# Editing a nanobody against a Flavobacteriales plasmid stabilization protein

Target, a plasmid stabilization protein from Flavobacteriales: MQIIWSDFAINNLKEIFNYYKTNVSLKIAHAIRKQILEATKQLQRFPESGSPEFYLEELQLNHRYLVINNYKIIYRISENKILINDVFDVRQSPNKMINKRTK

Starting binder, a 124-residue nanobody (VHH): QVQLVESGGGLVQAGDSLTLSCAASGRTDSINVMGWFRQHPGKEREFVASIIEIILRTYYADSVKGRFTISRDDVKNMVYLQMNSLKPEDTAVYYCAASRNPREDYFRTNPDYWGQGTQVTVSS

Structure prediction before any mutation:
């Protein structure tokens, strides 16, 4: 099963990486990125291992999520593919999450 | 504002391996895709391989699939092209390229930055 990243999710992962690179260290930024990427690889074997994402149910696209440390990975399964829609800090408000994804 | 410098080219024999390196410097935080093109004598540049830097997703031209491997050194901000089982038809000037757009298909047609190139010559 192929993993496809949206442009939005790619940019958000990069913002997370750059935040830690600038404010903590390059080593920690790489470790966090590695954890997120490894979690997405787990979905190739267990695509339904995440939980349903209730904040996106109005879109009716069956979004699911995984949580790794303080980060939530939003994804969905479509046509034998895993689509990574977003990666963000779980402390973000649900309204902010919905607005970013619908654009 | 981004400089790309290739290294590792040279003369090798058919069947040999060679590793090209590309160092990126300047405002590299704006770069999302890096990769390699090549230009055979008298031909236009052609896509060889690319990597979406942040997710490490790789793409290859059919002519090099299975023989070439693109990779990234996250610490040194370097991209490598490992070329195995080289053939005389791999003889070309190899260019490192980069784009700000995160889409790989934009990289294939309109990379924003180019290196100066490194010659690879594969003798029979």
């Amino acid at each position: 099963m192929q993993i496809i990243w949206s442009d939005f999710a790619i940019n958000n992962l990069k913002e997370i990486f750059n935040y830690y690179k600038t404010n903590v260290s390059l080593k920690i930024a790489h470790a966090i990125r590695k954890q997120i990427l490894e979690a997405t690889k787990q979905l190739q074997r267990f695509p339904e291992s995440g939980s349903p994402e209730f904040y996106l149910e109005e879109l009716q696209l069956n979004h699911r999520y995984l949580v790794i440390n303080n980060y939530k990975i939003i994804y969905r399964i479509s046509e034998n593919k895993i689509l990574i829609n977003d990666v963000f800090d779980v402390r973000q408000s649900p309204n902010k999450m919905i607005n970013k994804r619908t654009k | 504002q981004v400089q790309l410098v290739e290294s590792g080219g040279g003369l090798v024999q058919a069947g040999d391996s060679l590793t090209l390196s590309c160092a990126a410097s300047g405002r590299t935080d704006s770069i999302n895709v890096m990769g390699w093109f090549r230009q055979h004598p008298g031909k236009e540049r052609e896509f060889v391989a690319s990597i979406i830097e942040i997710i490490l997703r790789t793409y290859y031209a059919d002519s090099v699939k299975g023989r070439f491997t693109i990779s990234r050194d996250d610490v040194k901000n370097m991209v490598y092209l490992q070329m195995n089982s080289l053939k005389p038809e791999d003889t070309a000037v190899y260019y490192c390229a980069a784009s700000r757009n995160p889409r790989e298909d934009y990289f294939r047609t309109n990379p924003d930055y180019w290196g100066q190139g490194t010659q690879v010559t594969v003798s029979s």

The site was mostly helical. On the target, nonpolar Ile10, Leu13, Phe17 and Leu37 joined Trp5 from a strand, alongside charged Asp7, Lys14, Lys21, Arg33 and Lys34. Numbering runs sequentially along each chain, without an antibody scheme.

All structures were predicted, and each effect came from comparing modelled interfaces rather than from measurement. Every variant was built on the best design so far, called the incumbent.

## Ser30→Gln, Ile31→Gln and Ile55→Gln

Following these edits, the binder was predicted to bind far more weakly than the starting design. In CDR2, Ile55 had rested against the target's Trp5, Ile10 and Leu37, a greasy patch that a polar amide would probably suit poorly. The CDR1 edits sat beside target Lys14. The variant could not be placed reliably, so its new contacts were unknown.

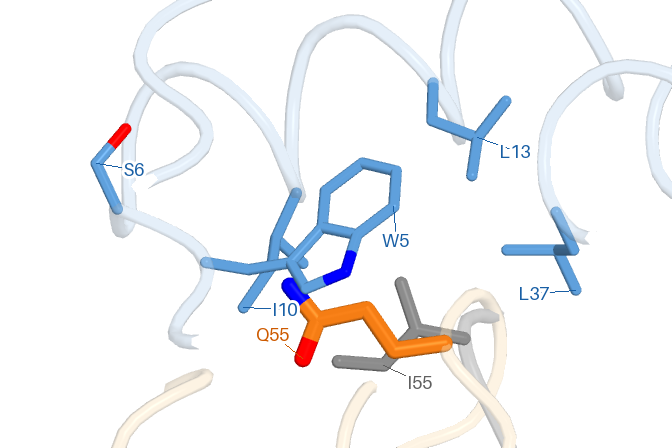
Ile55→Gln laid onto the earlier pose near target Trp5, Ile10 and Leu37, with the old side chain gray, the new one orange and target residues blue. The close-ups each come from a single predicted structure, whose polar contacts are dashed; the description keeps to bonds found in a majority of the models.

## Ser30→Tyr, Asn32→Ala and Ile55→Tyr

This variant was expected to bind much less tightly than the incumbent, and it had no trustworthy pose. Alanine removed the amide through which Asn32 had hydrogen-bonded to target Lys14. Tyrosine may also have been too bulky for the space Ile55 had filled, although the edits could not be judged separately.

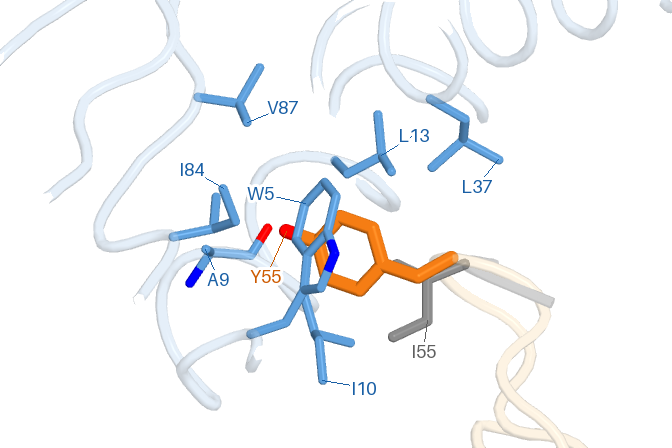
Ile55→Tyr superimposed on the earlier pose, with target Trp5, Ile10, Leu13 and Leu37.

## Ser30→Pro, Ile54→Tyr and Pro102→Ile

Next came an edit in each CDR, and together they hurt predicted binding badly. Ile54 had nestled among the target's Leu13, Lys14, Phe17 and Arg33, while Pro102 in CDR3 had leaned on target Asp7 and Ile10. No dependable pose emerged. A large ring might have crowded the helical surface, and adding or removing proline could have reshaped the loops.

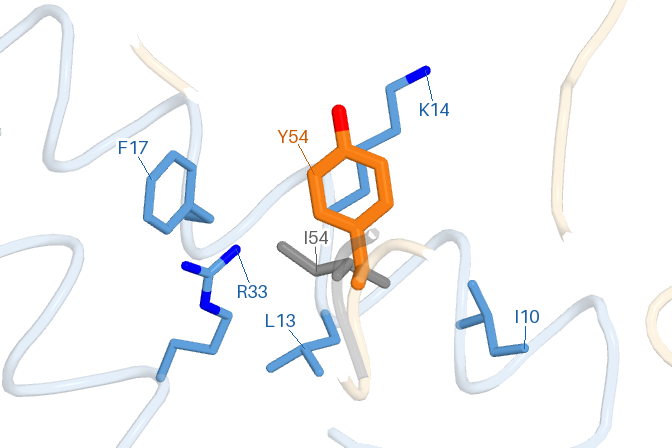
Ile54→Tyr among target Ile10, Leu13, Lys14, Phe17 and Arg33.

## Ile54→Gln, Ile55→Val and Pro102→Arg

When the binder underwent these edits, its complex was predicted to form far less readily. The pose was uncertain, but all three original residues had touched nonpolar target side chains. Glutamine added polarity, valine removed a carbon and arginine brought a long, charged chain, so poorer hydrophobic packing was a plausible cause.

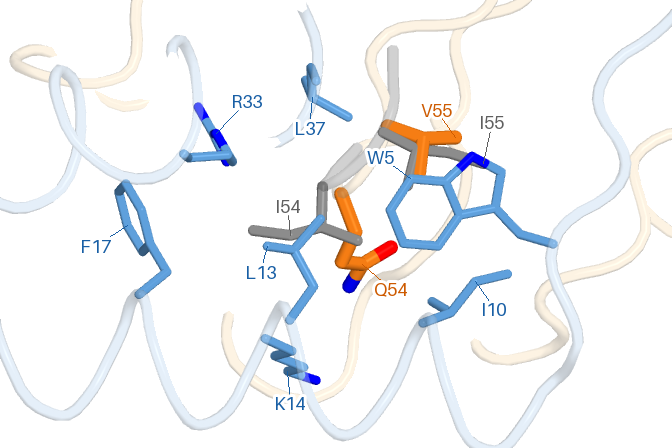
Ile54→Gln and Ile55→Val beside target Trp5, Ile10, Leu13, Phe17 and Leu37.

## Asp29→Arg, Glu53→Phe and Ile54→Arg

With these edits included, the binder fell far short of the incumbent in predicted binding and found no convincing pose. Asp29's backbone had hydrogen-bonded to target Lys14, Glu53 had grazed target Arg33, and Ile54 had touched both. Removing two acids and adding two arginines probably set up repulsion with this basic surface, besides sacrificing the isoleucine's fit.

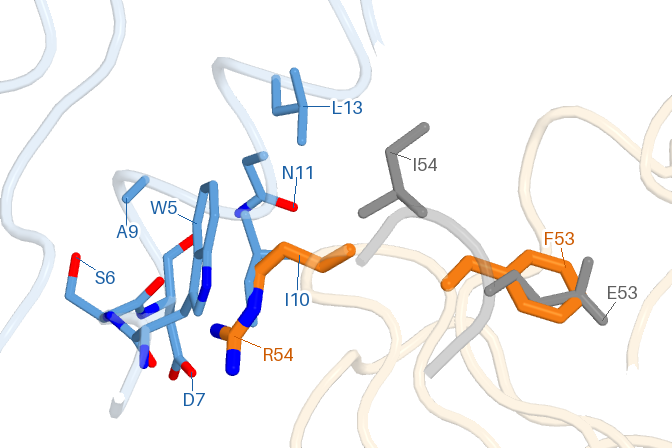
Ile54→Arg and Glu53→Phe laid onto the earlier pose, near target Trp5, Asp7, Ile10 and Leu13.

## Asn32→Phe

Following Asn32→Phe, the binder was predicted to bind more strongly, and this variant became the incumbent. The CDR1 asparagine had offered a hydrogen bond to target Lys14, whereas the ring lay against target Ile10, Asn11 and Lys14. The backbone of binder Ile54 also gained a hydrogen bond to target Arg33. Lysine has a long hydrocarbon stem, and covering such surface was probably worth more than a hydrogen bond that water could also supply.

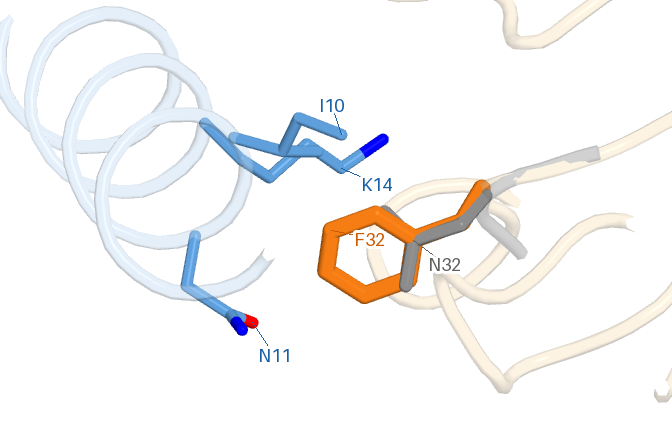
Asn32→Phe with target Ile10, Asn11 and Lys14.

## Glu104→Ala

The Glu104→Ala variant was expected to bind about as well as the incumbent, and it was not kept. Neither side chain at this CDR3 position held a lasting contact with the target. The binder's neighboring Arg103 gained a salt bridge to target Asp7, but that brought no clear advantage.

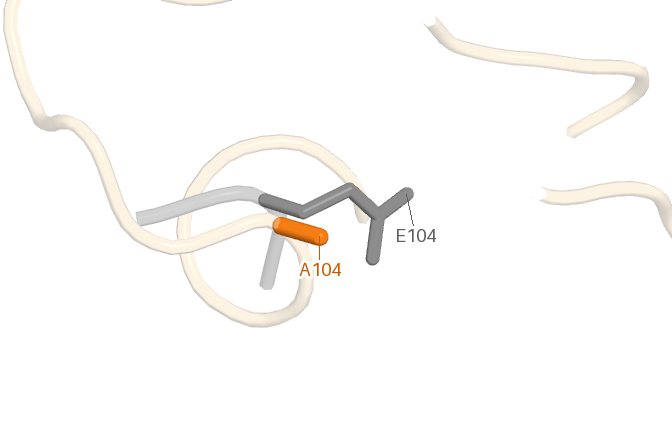
Glu104→Ala, with no target residue close enough to draw.

## Phe32→Gln, Glu53→Trp and Arg103→Asn

As for this combination, it sharply reduced predicted binding. Gln32 hydrogen-bonded to target Asn11 and still touched Lys14, but lacked the ring's contact with Ile10. Trp53 lost the backbone hydrogen bond that Glu53 made to target Arg33 in the incumbent, and Asn103 hardly reached target Asp7, where arginine had rested. Any of these losses could have contributed.

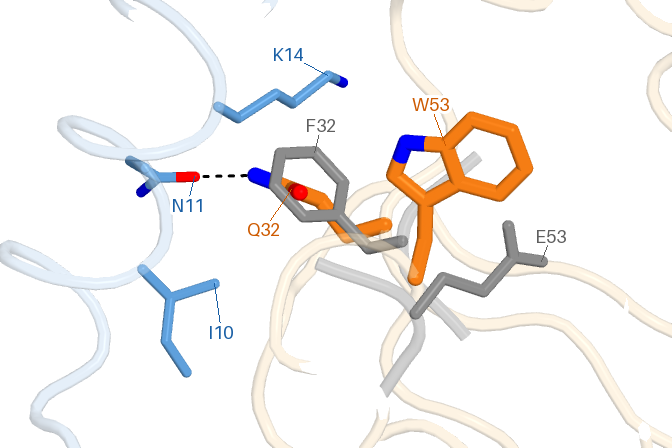
Phe32→Gln and Glu53→Trp near target Ile10, Asn11 and Lys14.

## Ile52→Met, Ile54→Gln and Ile55→Phe

Once these CDR2 isoleucines were replaced, the complex was predicted to form far less readily, with no reliable pose. Ile52 had touched target Ile10, extending the nonpolar surface of Ile54 and Ile55. Methionine and phenylalanine are hydrophobic too, so the likely trouble was their different shapes, the polar glutamine, or both.

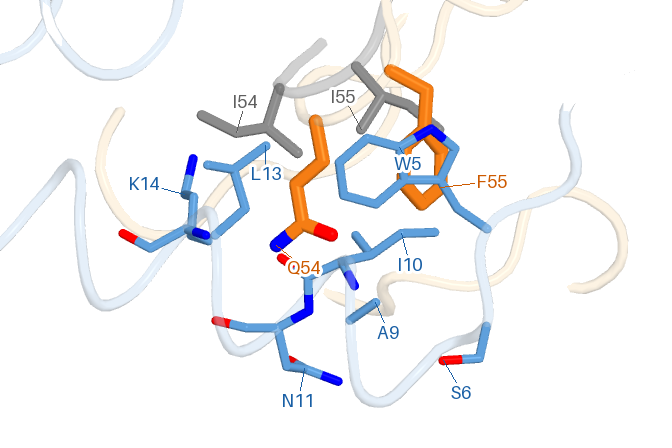
Ile54→Gln and Ile55→Phe overlaid on the earlier pose, with target Trp5, Ile10, Leu13 and Lys14.

## Val33→Ile

With Val33→Ile included, the binder tracked the incumbent closely in predicted binding, and the edit was dropped. Although it sat next to the binder's Phe32, position 33 made no persistent target contact with either side chain. The extra carbon apparently had nothing to cover.

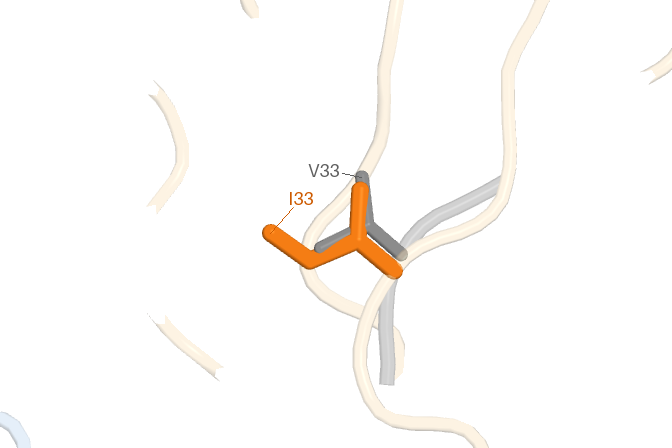
Val33→Ile, with no target residue within drawing range.

## Ile31→Val

Following Ile31→Val, the binder was predicted to bind about as strongly as before, so the incumbent stayed. Both residues hydrogen-bonded to target Lys14 through the backbone, which probably explained why a small trim to the side chain mattered little.

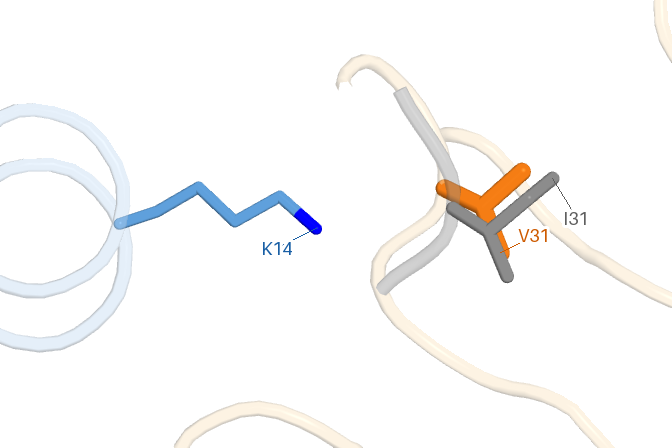
Ile31→Val beside target Lys14.

## Asp29→Tyr, Ile31→Glu and Glu53→Asp

This variant was expected to bind far less tightly than the incumbent. Positions 29 and 31 kept their backbone hydrogen bonds to target Lys14. However, the incumbent's Asp29 had a salt bridge to target Lys21, which tyrosine replaced with packing and a hydrogen bond. Binder positions 53 and 54 lost their backbone bonds to target Arg33, and binder Arg57 came away from target Gln2. The cost may have been spread across both loops.

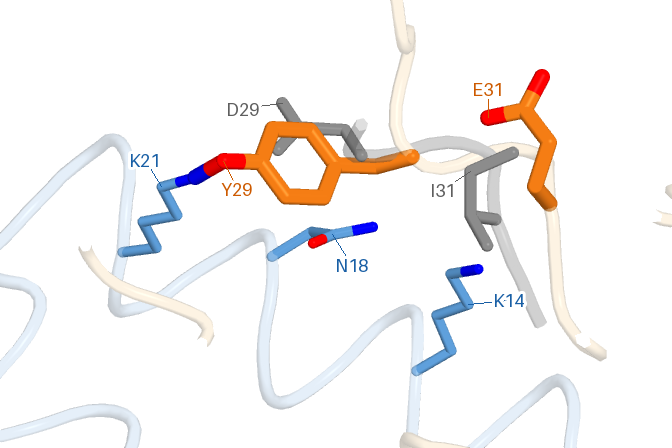
Asp29→Tyr and Ile31→Glu with target Lys14, Asn18 and Lys21.

## Leu56→Asp, Arg57→Thr and Arg100→Leu

Then came this set of CDR2 and CDR3 edits. It helped predicted binding, and all three were carried forward. Leu56 had only brushed target Arg33, whereas Asp56 formed a salt bridge with it. Thr57 gave up the contact with target Gln2, and position 100 had no stable target contact before or after.

In the binder's framework, Asp74 gained a hydrogen bond to target His30, while Arg72 came close to the like-charged target Arg33. The new bridge and the binder's reduced positive charge plausibly suited this basic site, but no edit was tested alone.

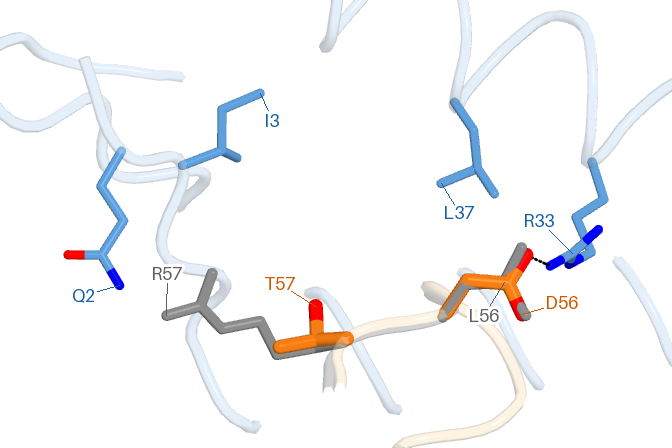
Leu56→Asp and Arg57→Thr with target Gln2, Ile3, Arg33 and Leu37.

## Glu53→Leu, Glu104→Ala and Tyr106→Glu

When the binder underwent these edits, its complex was predicted to form more readily, making this the new incumbent. Direct contacts did not explain the gain: position 53 only skimmed the target before and after, and neither CDR3 position engaged it consistently. Elsewhere, binder Asp74 traded a hydrogen bond to target His30 for a salt bridge to Lys34, and binder Arg103 lost its packing against target Asp7. The benefit may have been indirect.

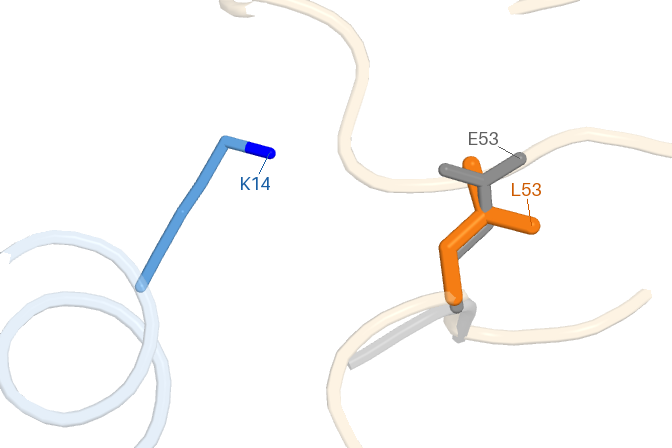
Glu53→Leu near target Lys14.

## Ser30→Ala, Ile31→Leu and Asp56→Glu

Carrying these edits, the binder was predicted to underperform the incumbent by a wide margin. The edited residues kept their roles, with Ala30 grazing target Lys14, Leu31's backbone bonding to it and Glu56 pairing with target Arg33. Binder Arg103 even regained its packing against target Asp7. However, binder Asp29 lost its salt bridge to target Lys21, suggesting a shift in CDR1, though that may not account for so large a drop.

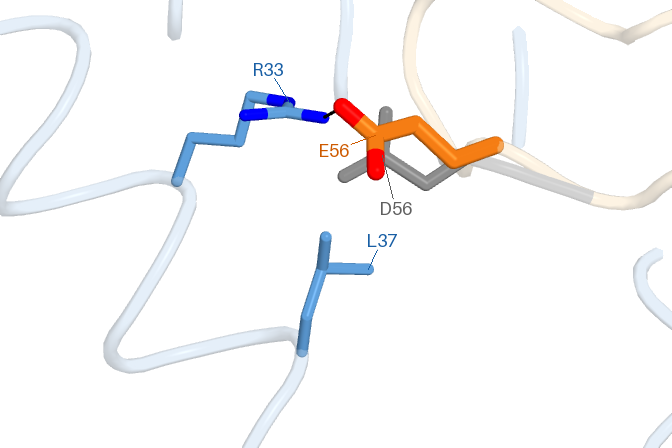
Asp56→Glu with target Arg33 and Leu37.

## Asp29→Tyr, Ser30→Thr and Asp56→Glu

Following these edits, the binder was predicted to bind more weakly. Tyr29 preserved the backbone hydrogen bond to target Lys14 but had no charge to pair with Lys21. Thr30 remained at the fringe of the interface, and Glu56 still bridged to target Arg33. The missing ion pair was the most visible candidate for the loss.

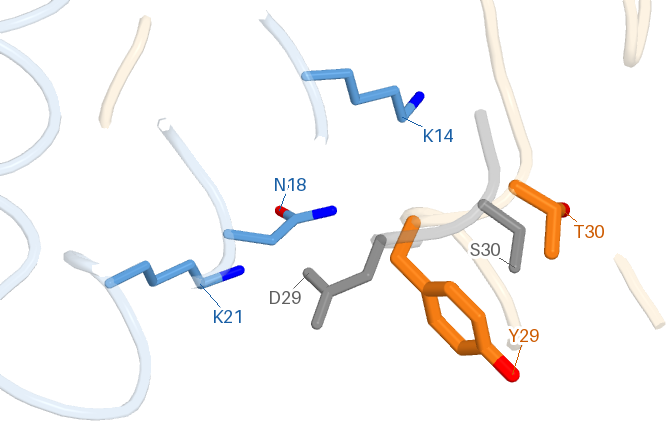
Asp29→Tyr and Ser30→Thr near target Lys14, Asn18 and Lys21.

## Phe32→Asn, Asp56→Glu and Thr57→Glu

This variant was expected to bind less tightly than the incumbent. Asn32 recovered its hydrogen bond to target Lys14 but gave up the ring's packing. Binder Ile52 and Pro102 also came away from target Ile10, and Pro102 from target Asp7, so the ring may have supported a larger nonpolar cluster. Glu56 both paired with and lay against target Arg33, while Glu57 found no steady partner.

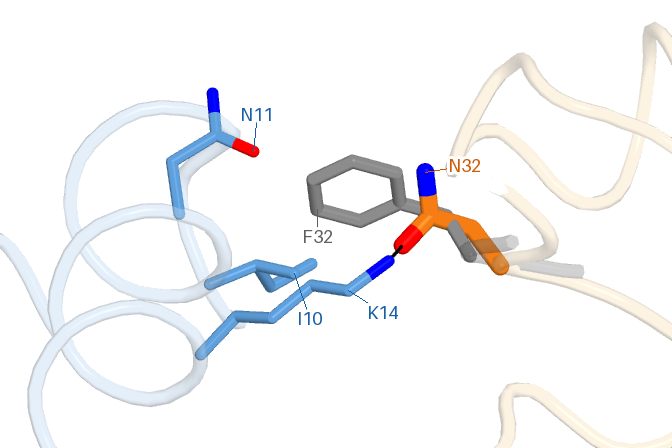
Phe32→Asn beside target Ile10, Asn11 and Lys14.

## Asp56→Glu

Taken alone, Asp56→Glu left predicted binding about the same, and it was not adopted. Either acid formed the salt bridge to target Arg33. This suggested that the losses in the preceding three variants came mainly from their other edits.

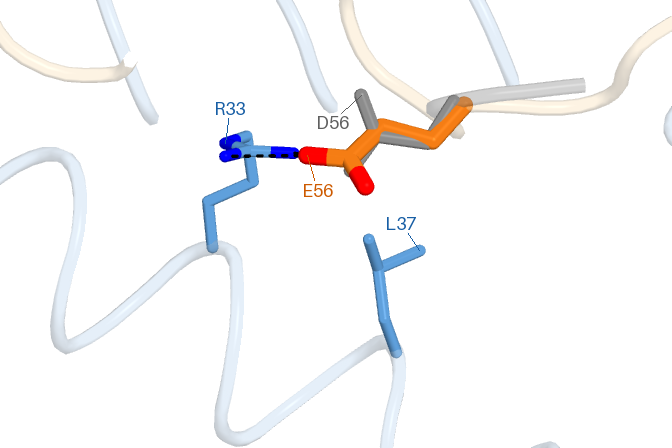
Asp56→Glu alone, beside target Arg33 and Leu37.

## The final design and what the target wanted

The best design was the one formed by adding Glu53→Leu, Glu104→Ala and Tyr106→Glu to the earlier Asn32→Phe, Leu56→Asp, Arg57→Thr and Arg100→Leu. It was predicted to bind far better than the start, with a confidently modelled interface.

Final sequence: QVQLVESGGGLVQAGDSLTLSCAASGRTDSIFVMGWFRQHPGKEREFVASIILIIDTTYYADSVKGRFTISRDDVKNMVYLQMNSLKPEDTAVYYCAASLNPRADEFRTNPDYWGQGTQVTVSS

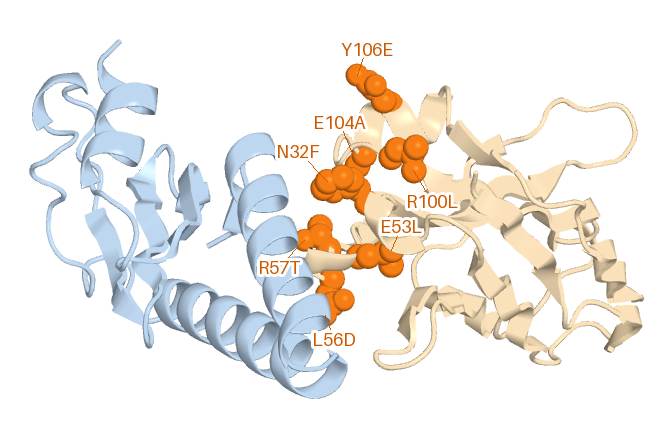
The whole final complex, with the target pale blue, the binder pale orange and side chains that differ from the start as orange spheres.

The predictions favored a hydrophobic center. Binder Ile54 sat against target Leu13 and Phe17, binder Ile55 covered target Trp5, Ile10 and Leu37, and binder Ile52 and Pro102 closed around that same Ile10. Phenylalanine at binder position 32 extended this surface to target Asn11 and Lys14, and it was the only gain traced to a single edit.

Around that center, the favored designs matched the target's charges. Binder Asp29 paired with target Lys21, either acid at position 56 with target Arg33, framework Asp74 with target Arg33 and Lys34, and binder Arg103 with target Asp7. The CDR1 backbone held target Lys14, with isoleucine or valine serving about equally at position 31.

The predictions disfavored every variant that replaced binder Ile54, Ile55 or Phe32, or broke the salt bridge to target Lys21, although each of those variants carried several edits. On that evidence, the things to avoid were polar or bulky side chains at positions 54 and 55, a polar amide at 32, and CDR1 changes that removed or displaced the acid at 29.